The surface covered by this nanobody was a helical patch on a monooxygenase family protein from Parabacteroides, with both charged and hydrophobic side chains. All structures and binding effects here were predicted by computer, and none should be taken as an experimental result. Numbering runs sequentially along each chain, without an antibody scheme.

Target: MKKHFCQTALLSVVFLLFNHPLSIAEEADRLVIITAKLFVKDEYKEAFKQRVQPLIEATRKEEGCLRYEFYQDASDPTIFFFYEVYKNPEAQTFHGRQTYLEEFKQDRKVMLKQPPVTTIYDATQRK

Starting nanobody: QVQLQESGGGLVQPGGSLRLSCAASGTIRSFSIMGWYRQAPGKERELVASIVGTRYTKYAESVEGRFTISRDNVKNTLYLQMNSLKPEDTAMYYCRDESRDSWGQGTQVTVSS

Predicted starting complex, target first:
Amino acid sequence: MKKHFCQTALLSVVFLLFNHPLSIAEEADRLVIITAKLFVKDEYKEAFKQRVQPLIEATRKEEGCLRYEFYQDASDPTIFFFYEVYKNPEAQTFHGRQTYLEEFKQDRKVMLKQPPVTTIYDATQRK
Amino acid sequence: QVQLQESGGGLVQPGGSLRLSCAASGTIRSFSIMGWYRQAPGKERELVASIVGTRYTKYAESVEGRFTISRDNVKNTLYLQMNSLKPEDTAMYYCRDESRDSWGQGTQVTVSS
């Protein structure tokens, strides 16, 4: 059997949370959602899209990564957005210490015209 | 640490060609940003060309059409092919790993009649 895909793990985790006592599991099963808005120099916008691909591929293989989506703004092609969902805080911490993320952060510094705007949410999926 | 060493500089007549090489002592990552810079006497160091991966290239306006940056990730080597050289191309040329902010020691290119 192949490793879990990010999307498959999400469905399993949500279902289990719904059917278990909540007092302890709620804290351990609270999702972490990260949004990051990136402002890329115009000359690097196409190279940035290429550079992101191996990061996306590696992150989606993390057992605790439930979603890892990358978008480009429809009106301003120099603006990009990450939407990330981790199954719990430990999964987000695991992602945060990966060498491929560290290398991406080094590479992106040259391409960005300003620091990313990042927001982190603790969340529970409704239903 | 990555150590970078340029080679291939020298004296050439106007209209001539040179190919610069930059060998890295450590692994250059496949998607790292690499660049060639130059510094003429009395001037600030300027970007000549950069490359991301093997195909996303950028050139200074003064060299576009005449210079070509390329890289060989198997040989861990960055190249700058310089054609139709002009006296104003005379400078010390530096290889840089942009991601690590690592510089080579430079190789002199002199274009004179």

The first mutant was Arg29Asn/Phe31Tyr/Ile33Tyr, in the nanobody's CDR1. The starting design had no reliable pose, so the old residues had no known partners. Predicted binding was reduced. The mutant also lacked a dependable pose, leaving the cause unclear, and the starting design was kept.

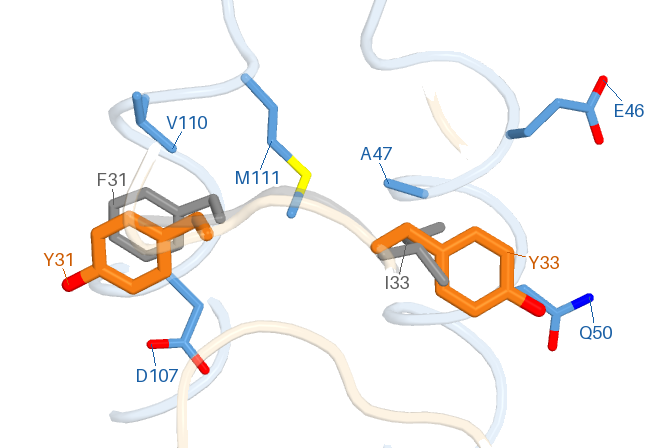
Phe31Tyr/Ile33Tyr overlaid near target Gln50, Asp107 and Val110, with old side chains in gray, new ones in orange and target residues in blue. In every panel, a dashed line is a polar contact in that particular model; a bond that most other predictions lack is treated as absent in the text.

Val52Asn/Tyr56Pro in CDR2 came with Ser99Ile in CDR3, again at positions with no known partners. The calculation disfavored the set. No trustworthy pose emerged to explain why.

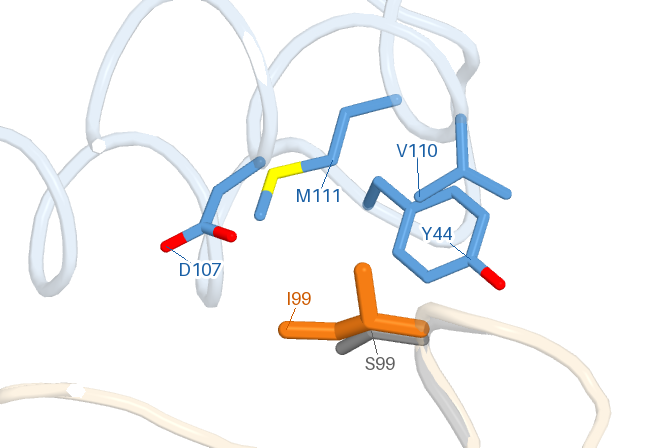
Ser99Ile overlaid near target Tyr44, Asp107, Val110 and Met111.

Tyr56Phe/Glu98Met, also made on the starting design, removed a hydroxyl from CDR2 and a charge from CDR3. Predicted binding was greatly improved, and this became the best design so far. A credible pose appeared, with Phe56 against target Glu46, Ala47 and Gln50, and Met98 against target Val110. Less polar side chains were probably easier to bury there, though the two contributions could not be separated.

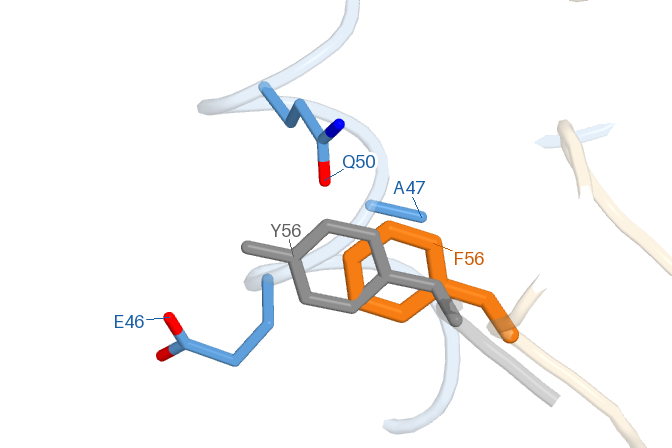
Tyr56Phe with target Glu46, Ala47 and Gln50.

Arg29Lys/Ser32His returned to CDR1. Arg29 had lain against target Glu103, hydrogen bonded to its backbone and to Gln106, and formed a salt bridge with Asp107, which Ser32 only grazed. Predicted affinity was much lower, and the pose became uncertain. Lysine keeps the charge but cannot spread hydrogen bonds as arginine does, and histidine may have crowded the interface.

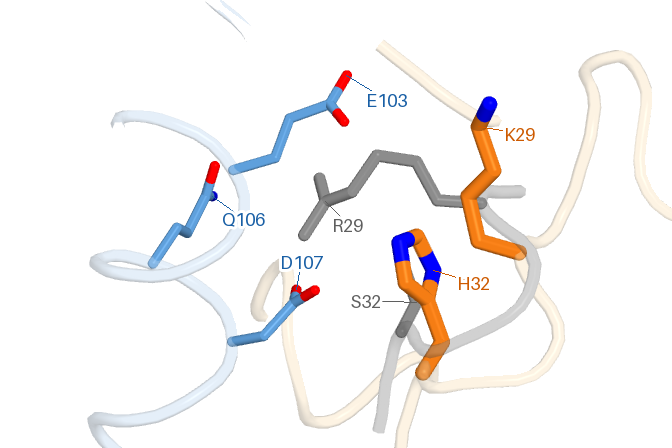
Arg29Lys/Ser32His with target Glu103, Gln106 and Asp107.

In Arg29Tyr/Val52Ser/Met98Val, the same arginine was replaced along with Val52, which rested on target Tyr44, Ala47 and Met111, and Met98, the partner of target Val110. The combination was predicted to be severely damaging. No reliable pose remained, plausibly because polar anchoring and hydrophobic cover were reduced together.

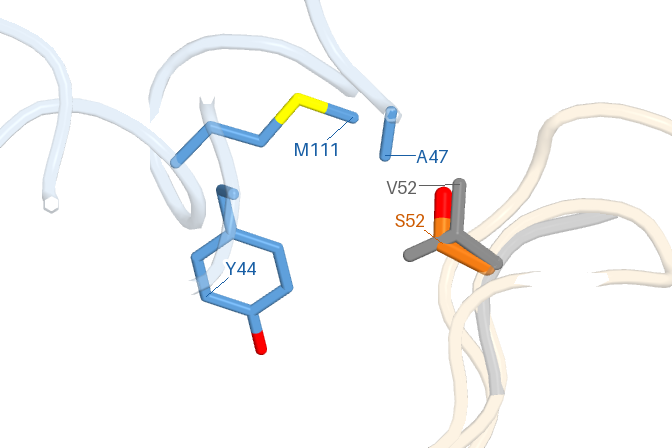
Val52Ser overlaid near target Tyr44, Ala47 and Met111.

Arg29His/Val52Ile altered the link to target Glu103, Gln106 and Asp107 and enlarged the side chain facing target Tyr44, Ala47 and Met111. Predicted binding was weaker. Ile52 kept valine's partners, but His29 merely leaned on Glu103. The nanobody's Ser99 left Gln106, while its Arg100 picked up Gln106 and a salt bridge to Asp107, apparently without making up the loss.

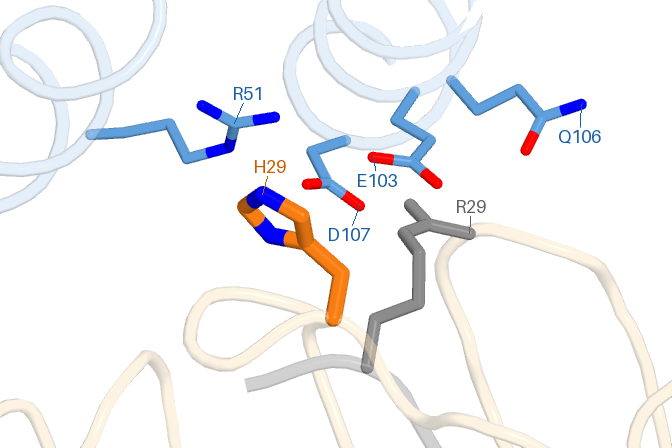
Arg29His with target Arg51, Glu103, Gln106 and Asp107.

Arg29Gln/Phe56Gly removed both the charge paired with target Asp107 and the ring lying on target Glu46, Ala47 and Gln50. The calculation strongly disfavored it. The model could no longer place the nanobody with confidence, perhaps because glycine left nothing to cover that helix.

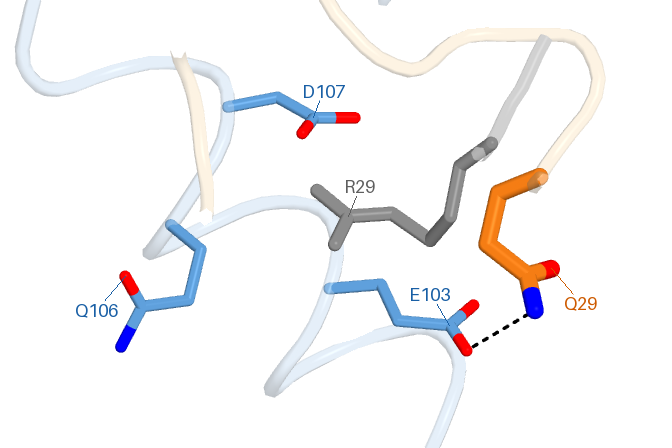
Arg29Gln with target Glu103, Gln106 and Asp107.

Next came Ser30Arg/Ile33Val. Ser30 had no lasting partner, while Ile33 touched target Val110 and Met111. Predicted affinity was higher, and both replacements were carried forward. Val33 now met target Tyr44 and Val110, and Arg30 made no consistent contact. The smaller valine may have fitted better, or arginine may have helped from a distance on this rather acidic surface.

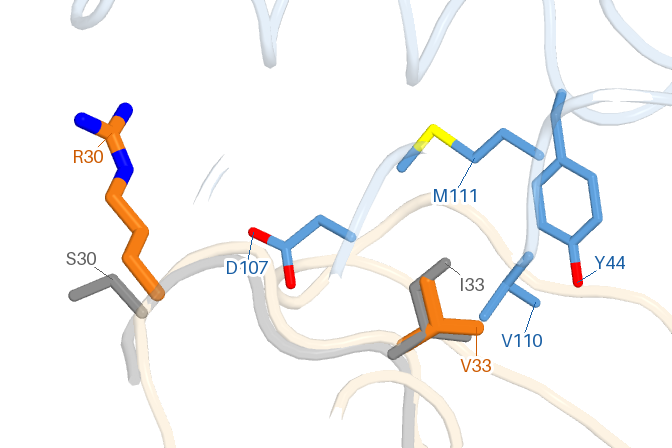
Ser30Arg/Ile33Val with target Tyr44, Asp107, Val110 and Met111.

Arg29Tyr/Ser99Thr changed two residues that engaged target Gln106 and Asp107, with Ser99 touching both and hydrogen bonding to the aspartate. Predicted binding was sharply reduced. Tyr29 only brushed target Glu103, and Thr99 stayed against Gln106 and Asp107 but hydrogen bonded through its backbone to Gln106. Arg100 gained a salt bridge to Asp107, yet Ser50 lost its bond to target Tyr44 and Val52 left target Met111, suggesting that the disturbance had spread to CDR2.

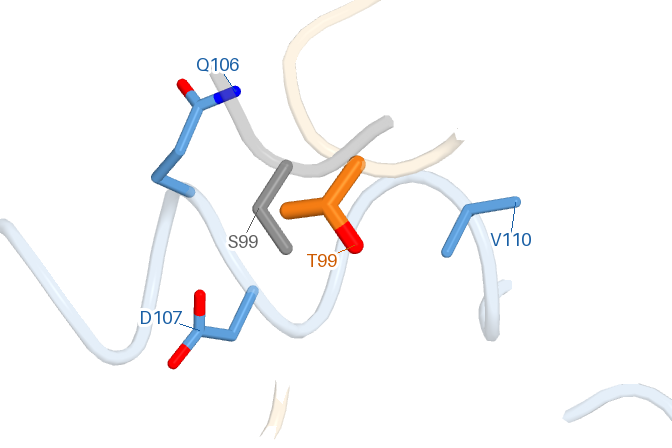
Ser99Thr with target Gln106, Asp107 and Val110.

Val52Asp/Ser99Arg put charges in place of the valine on target Tyr44, Ala47 and Met111 and the serine beside target Gln106 and Asp107. Predicted binding was far weaker, with no dependable pose. Burying a carboxylate among hydrophobic groups is usually costly, and arginine may have been too large for serine's space.

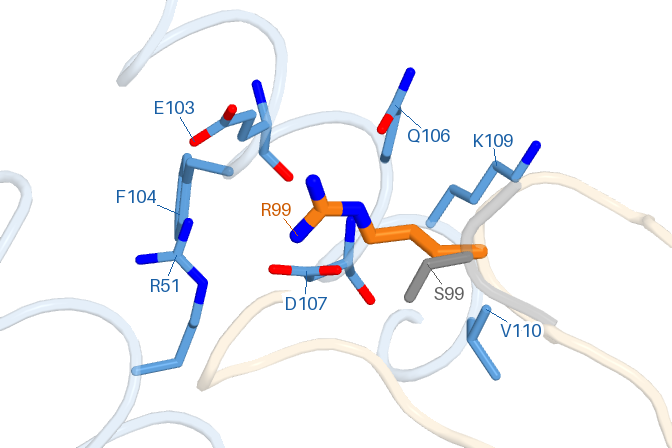
Ser99Arg overlaid near target Glu103, Gln106, Asp107 and Val110.

Before Phe31Asp/Ser50Ile, the nanobody's Phe31 lay across target Gln50, Arg51 and Pro54, and its Ser50 hydrogen bonded to target Tyr44. The pair was predicted to be highly damaging, and the pose became unreliable. Aspartate could in principle pair with Arg51, but it probably could not replace the ring's broad surface. Isoleucine's share was unclear.

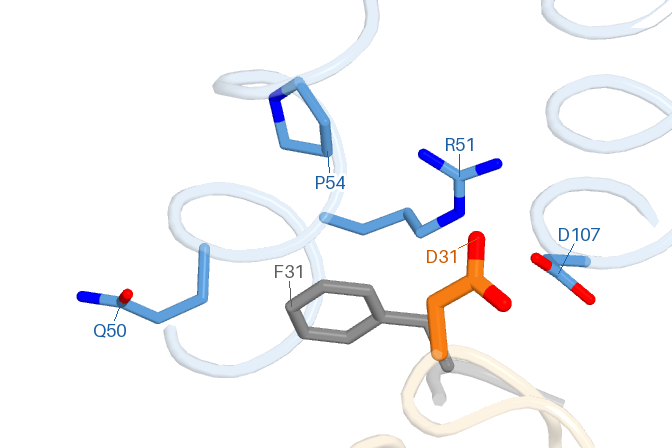
Phe31Asp overlaid near target Gln50, Arg51, Pro54 and Asp107.

Phe56Thr/Asp101Gly exchanged the ring on target Glu46, Ala47 and Gln50 and a CDR3 aspartate with no regular partner. Predicted affinity fell steeply. The nanobody adopted a different pose, with Thr56 skimming target Glu43 and Tyr44, and Gly101 skimming target Arg51, Glu103 and Asp107. The ring may have held the earlier orientation, although glycine could also have loosened CDR3.

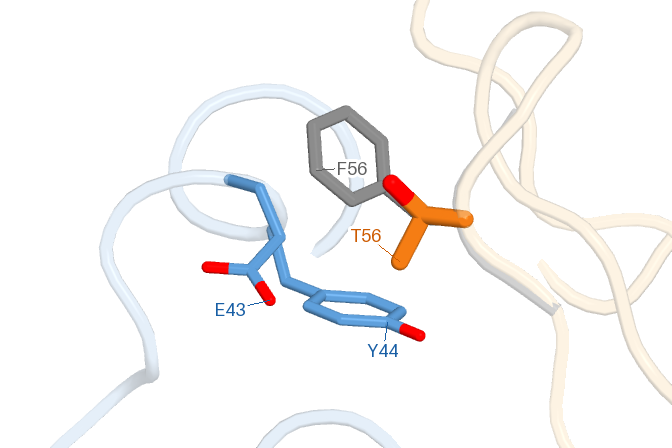
Phe56Thr overlaid near target Glu43 and Tyr44.

Arg30Ser/Phe56Tyr restored two starting residues, replacing an arginine without a stable partner and the phenylalanine on target Glu46, Ala47 and Gln50. The calculation disfavored this mutant. Tyr56 kept the same neighbors and Ser30 found none, so the contacts did not explain the decline.

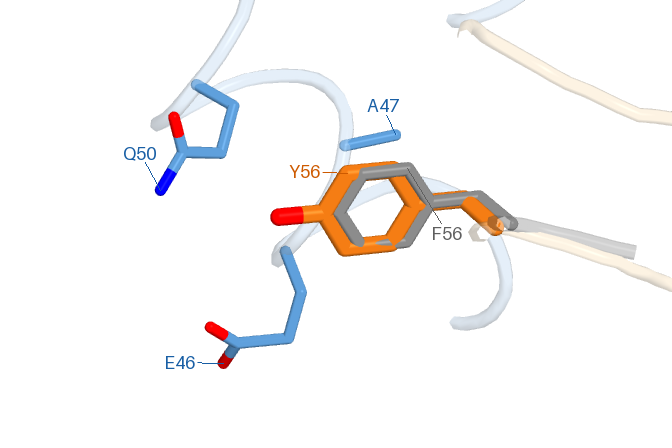
Phe56Tyr with target Glu46, Ala47 and Gln50.

Arg29Ser/Ser50Trp/Arg55Glu gave up the arginine's bonds to target Glu103, Gln106 and Asp107 and the serine's bond to target Tyr44; Arg55 had no persistent contact. Predicted binding was stronger, making this the best design so far. Ser29 hydrogen bonded to target Asp107, Trp50 lay against Glu43 and Tyr44, and Glu55 hydrogen bonded to Gln50. The nanobody's Phe31 also reached Asp107, its Val33 reached Met111, and its Ser99 left Gln106 and moved its hydrogen bond to the backbone of Asp107. Arg29 was thus dispensable in this combination, possibly because the new CDR2 contacts compensated.

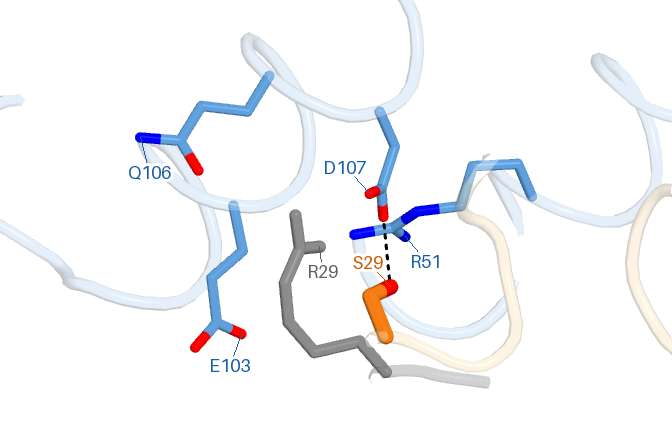
Arg29Ser with target Arg51, Glu103, Gln106 and Asp107.

Phe56Gly/Met98Ser shrank the ring on target Glu46, Ala47 and Gln50 and a methionine that by then only grazed target Tyr44 and Val110. Predicted binding was greatly reduced. The pose shifted, leaving Gly56 just within reach of target Gln50 and Ser98 against Tyr44. Trp50 spread onto Glu46 and Ala47, Val33 left Val110, and Phe31 traded Gln50 and Asp107 for a backbone hydrogen bond to Arg51. The nanobody seemed to have slid toward the gap left by the ring.

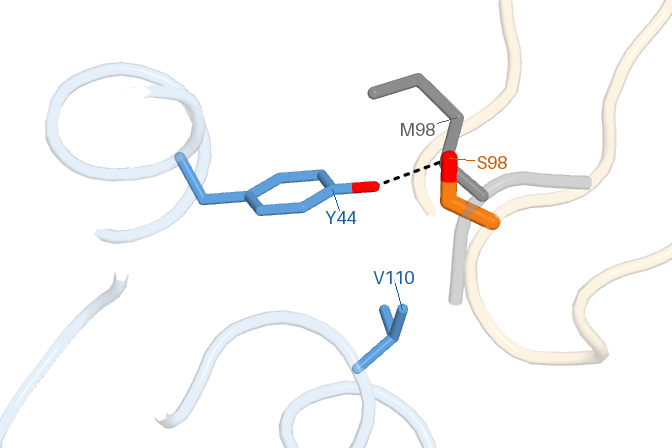
Met98Ser overlaid near target Tyr44 and Val110.

Ser32Asp/Val52Met replaced a serine lightly touching target Asp107 and the valine on target Tyr44, Ala47 and Met111. Predicted affinity was far lower, and no credible pose was found. The new aspartate may have repelled Asp107, while methionine may have overfilled a space suited to valine.

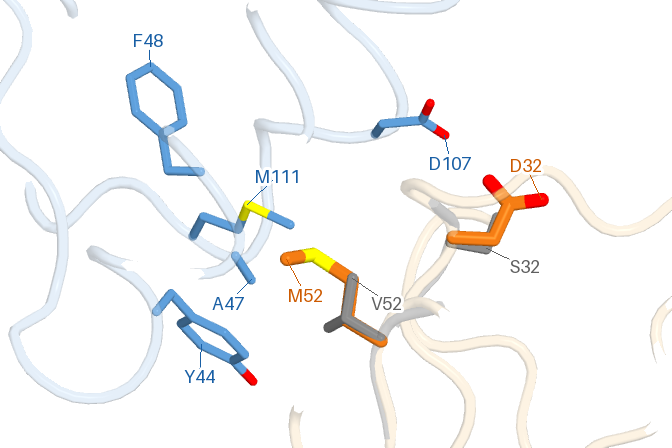
Ser32Asp/Val52Met overlaid near target Tyr44, Ala47, Asp107 and Met111.

Phe31Asn/Val33Ile/Arg100Asp involved both helices. Phe31 touched target Gln50, Arg51 and Asp107, Val33 touched Tyr44, Val110 and Met111, and Arg100 had a hydrogen bond to Gln106 and a salt bridge to Asp107. The set was predicted to be very damaging, and the pose became uncertain. Losing the ring and reversing the charge opposite Asp107 were both plausible causes.

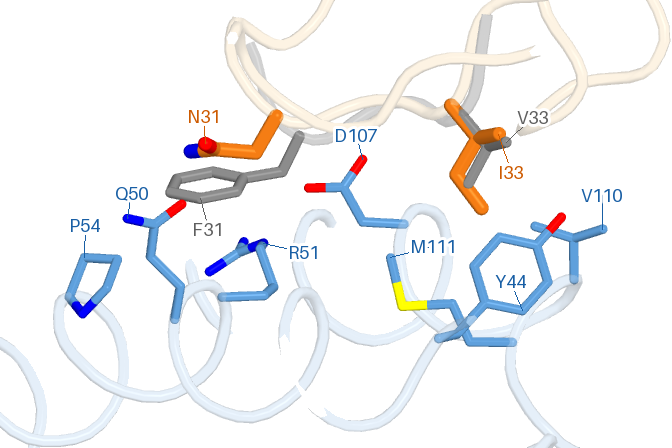
Phe31Asn/Val33Ile overlaid near target Tyr44, Gln50, Arg51, Asp107 and Val110.

The best design overall carried Arg29Ser/Ser30Arg/Ile33Val/Ser50Trp/Arg55Glu/Tyr56Phe/Glu98Met. It had a confidently modelled interface and far stronger predicted binding than the start.

Final nanobody: QVQLQESGGGLVQPGGSLRLSCAASGTISRFSVMGWYRQAPGKERELVAWIVGTEFTKYAESVEGRFTISRDNVKNTLYLQMNSLKPEDTAMYYCRDMSRDSWGQGTQVTVSS

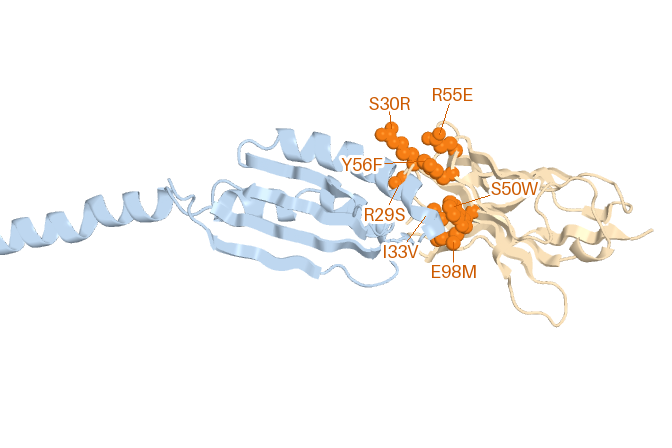
The final complex, with the target in pale blue, the nanobody in pale orange and side chains that differ from the start as orange spheres.

The predictions favored a binder that covered target Tyr44, Ala47, Val110 and Met111 with compact hydrophobic side chains, here Val33 and Val52, and laid aromatic rings alongside: Phe56 on Glu46, Ala47 and Gln50, Phe31 on Gln50 and Arg51, and Trp50 on Glu43 and Tyr44. At the polar edge, they favored hydrogen bond donors and a positive charge facing target Asp107, supplied by Ser29, Ser99 and Arg100, with Glu55 bonding to target Gln50. They disfavored mutants that lost the ring at binder position 31 or 56, made position 52 polar or larger, or brought an acid near target Asp107. Because every mutant combined replacements, these preferences remained inferences from sets of changes.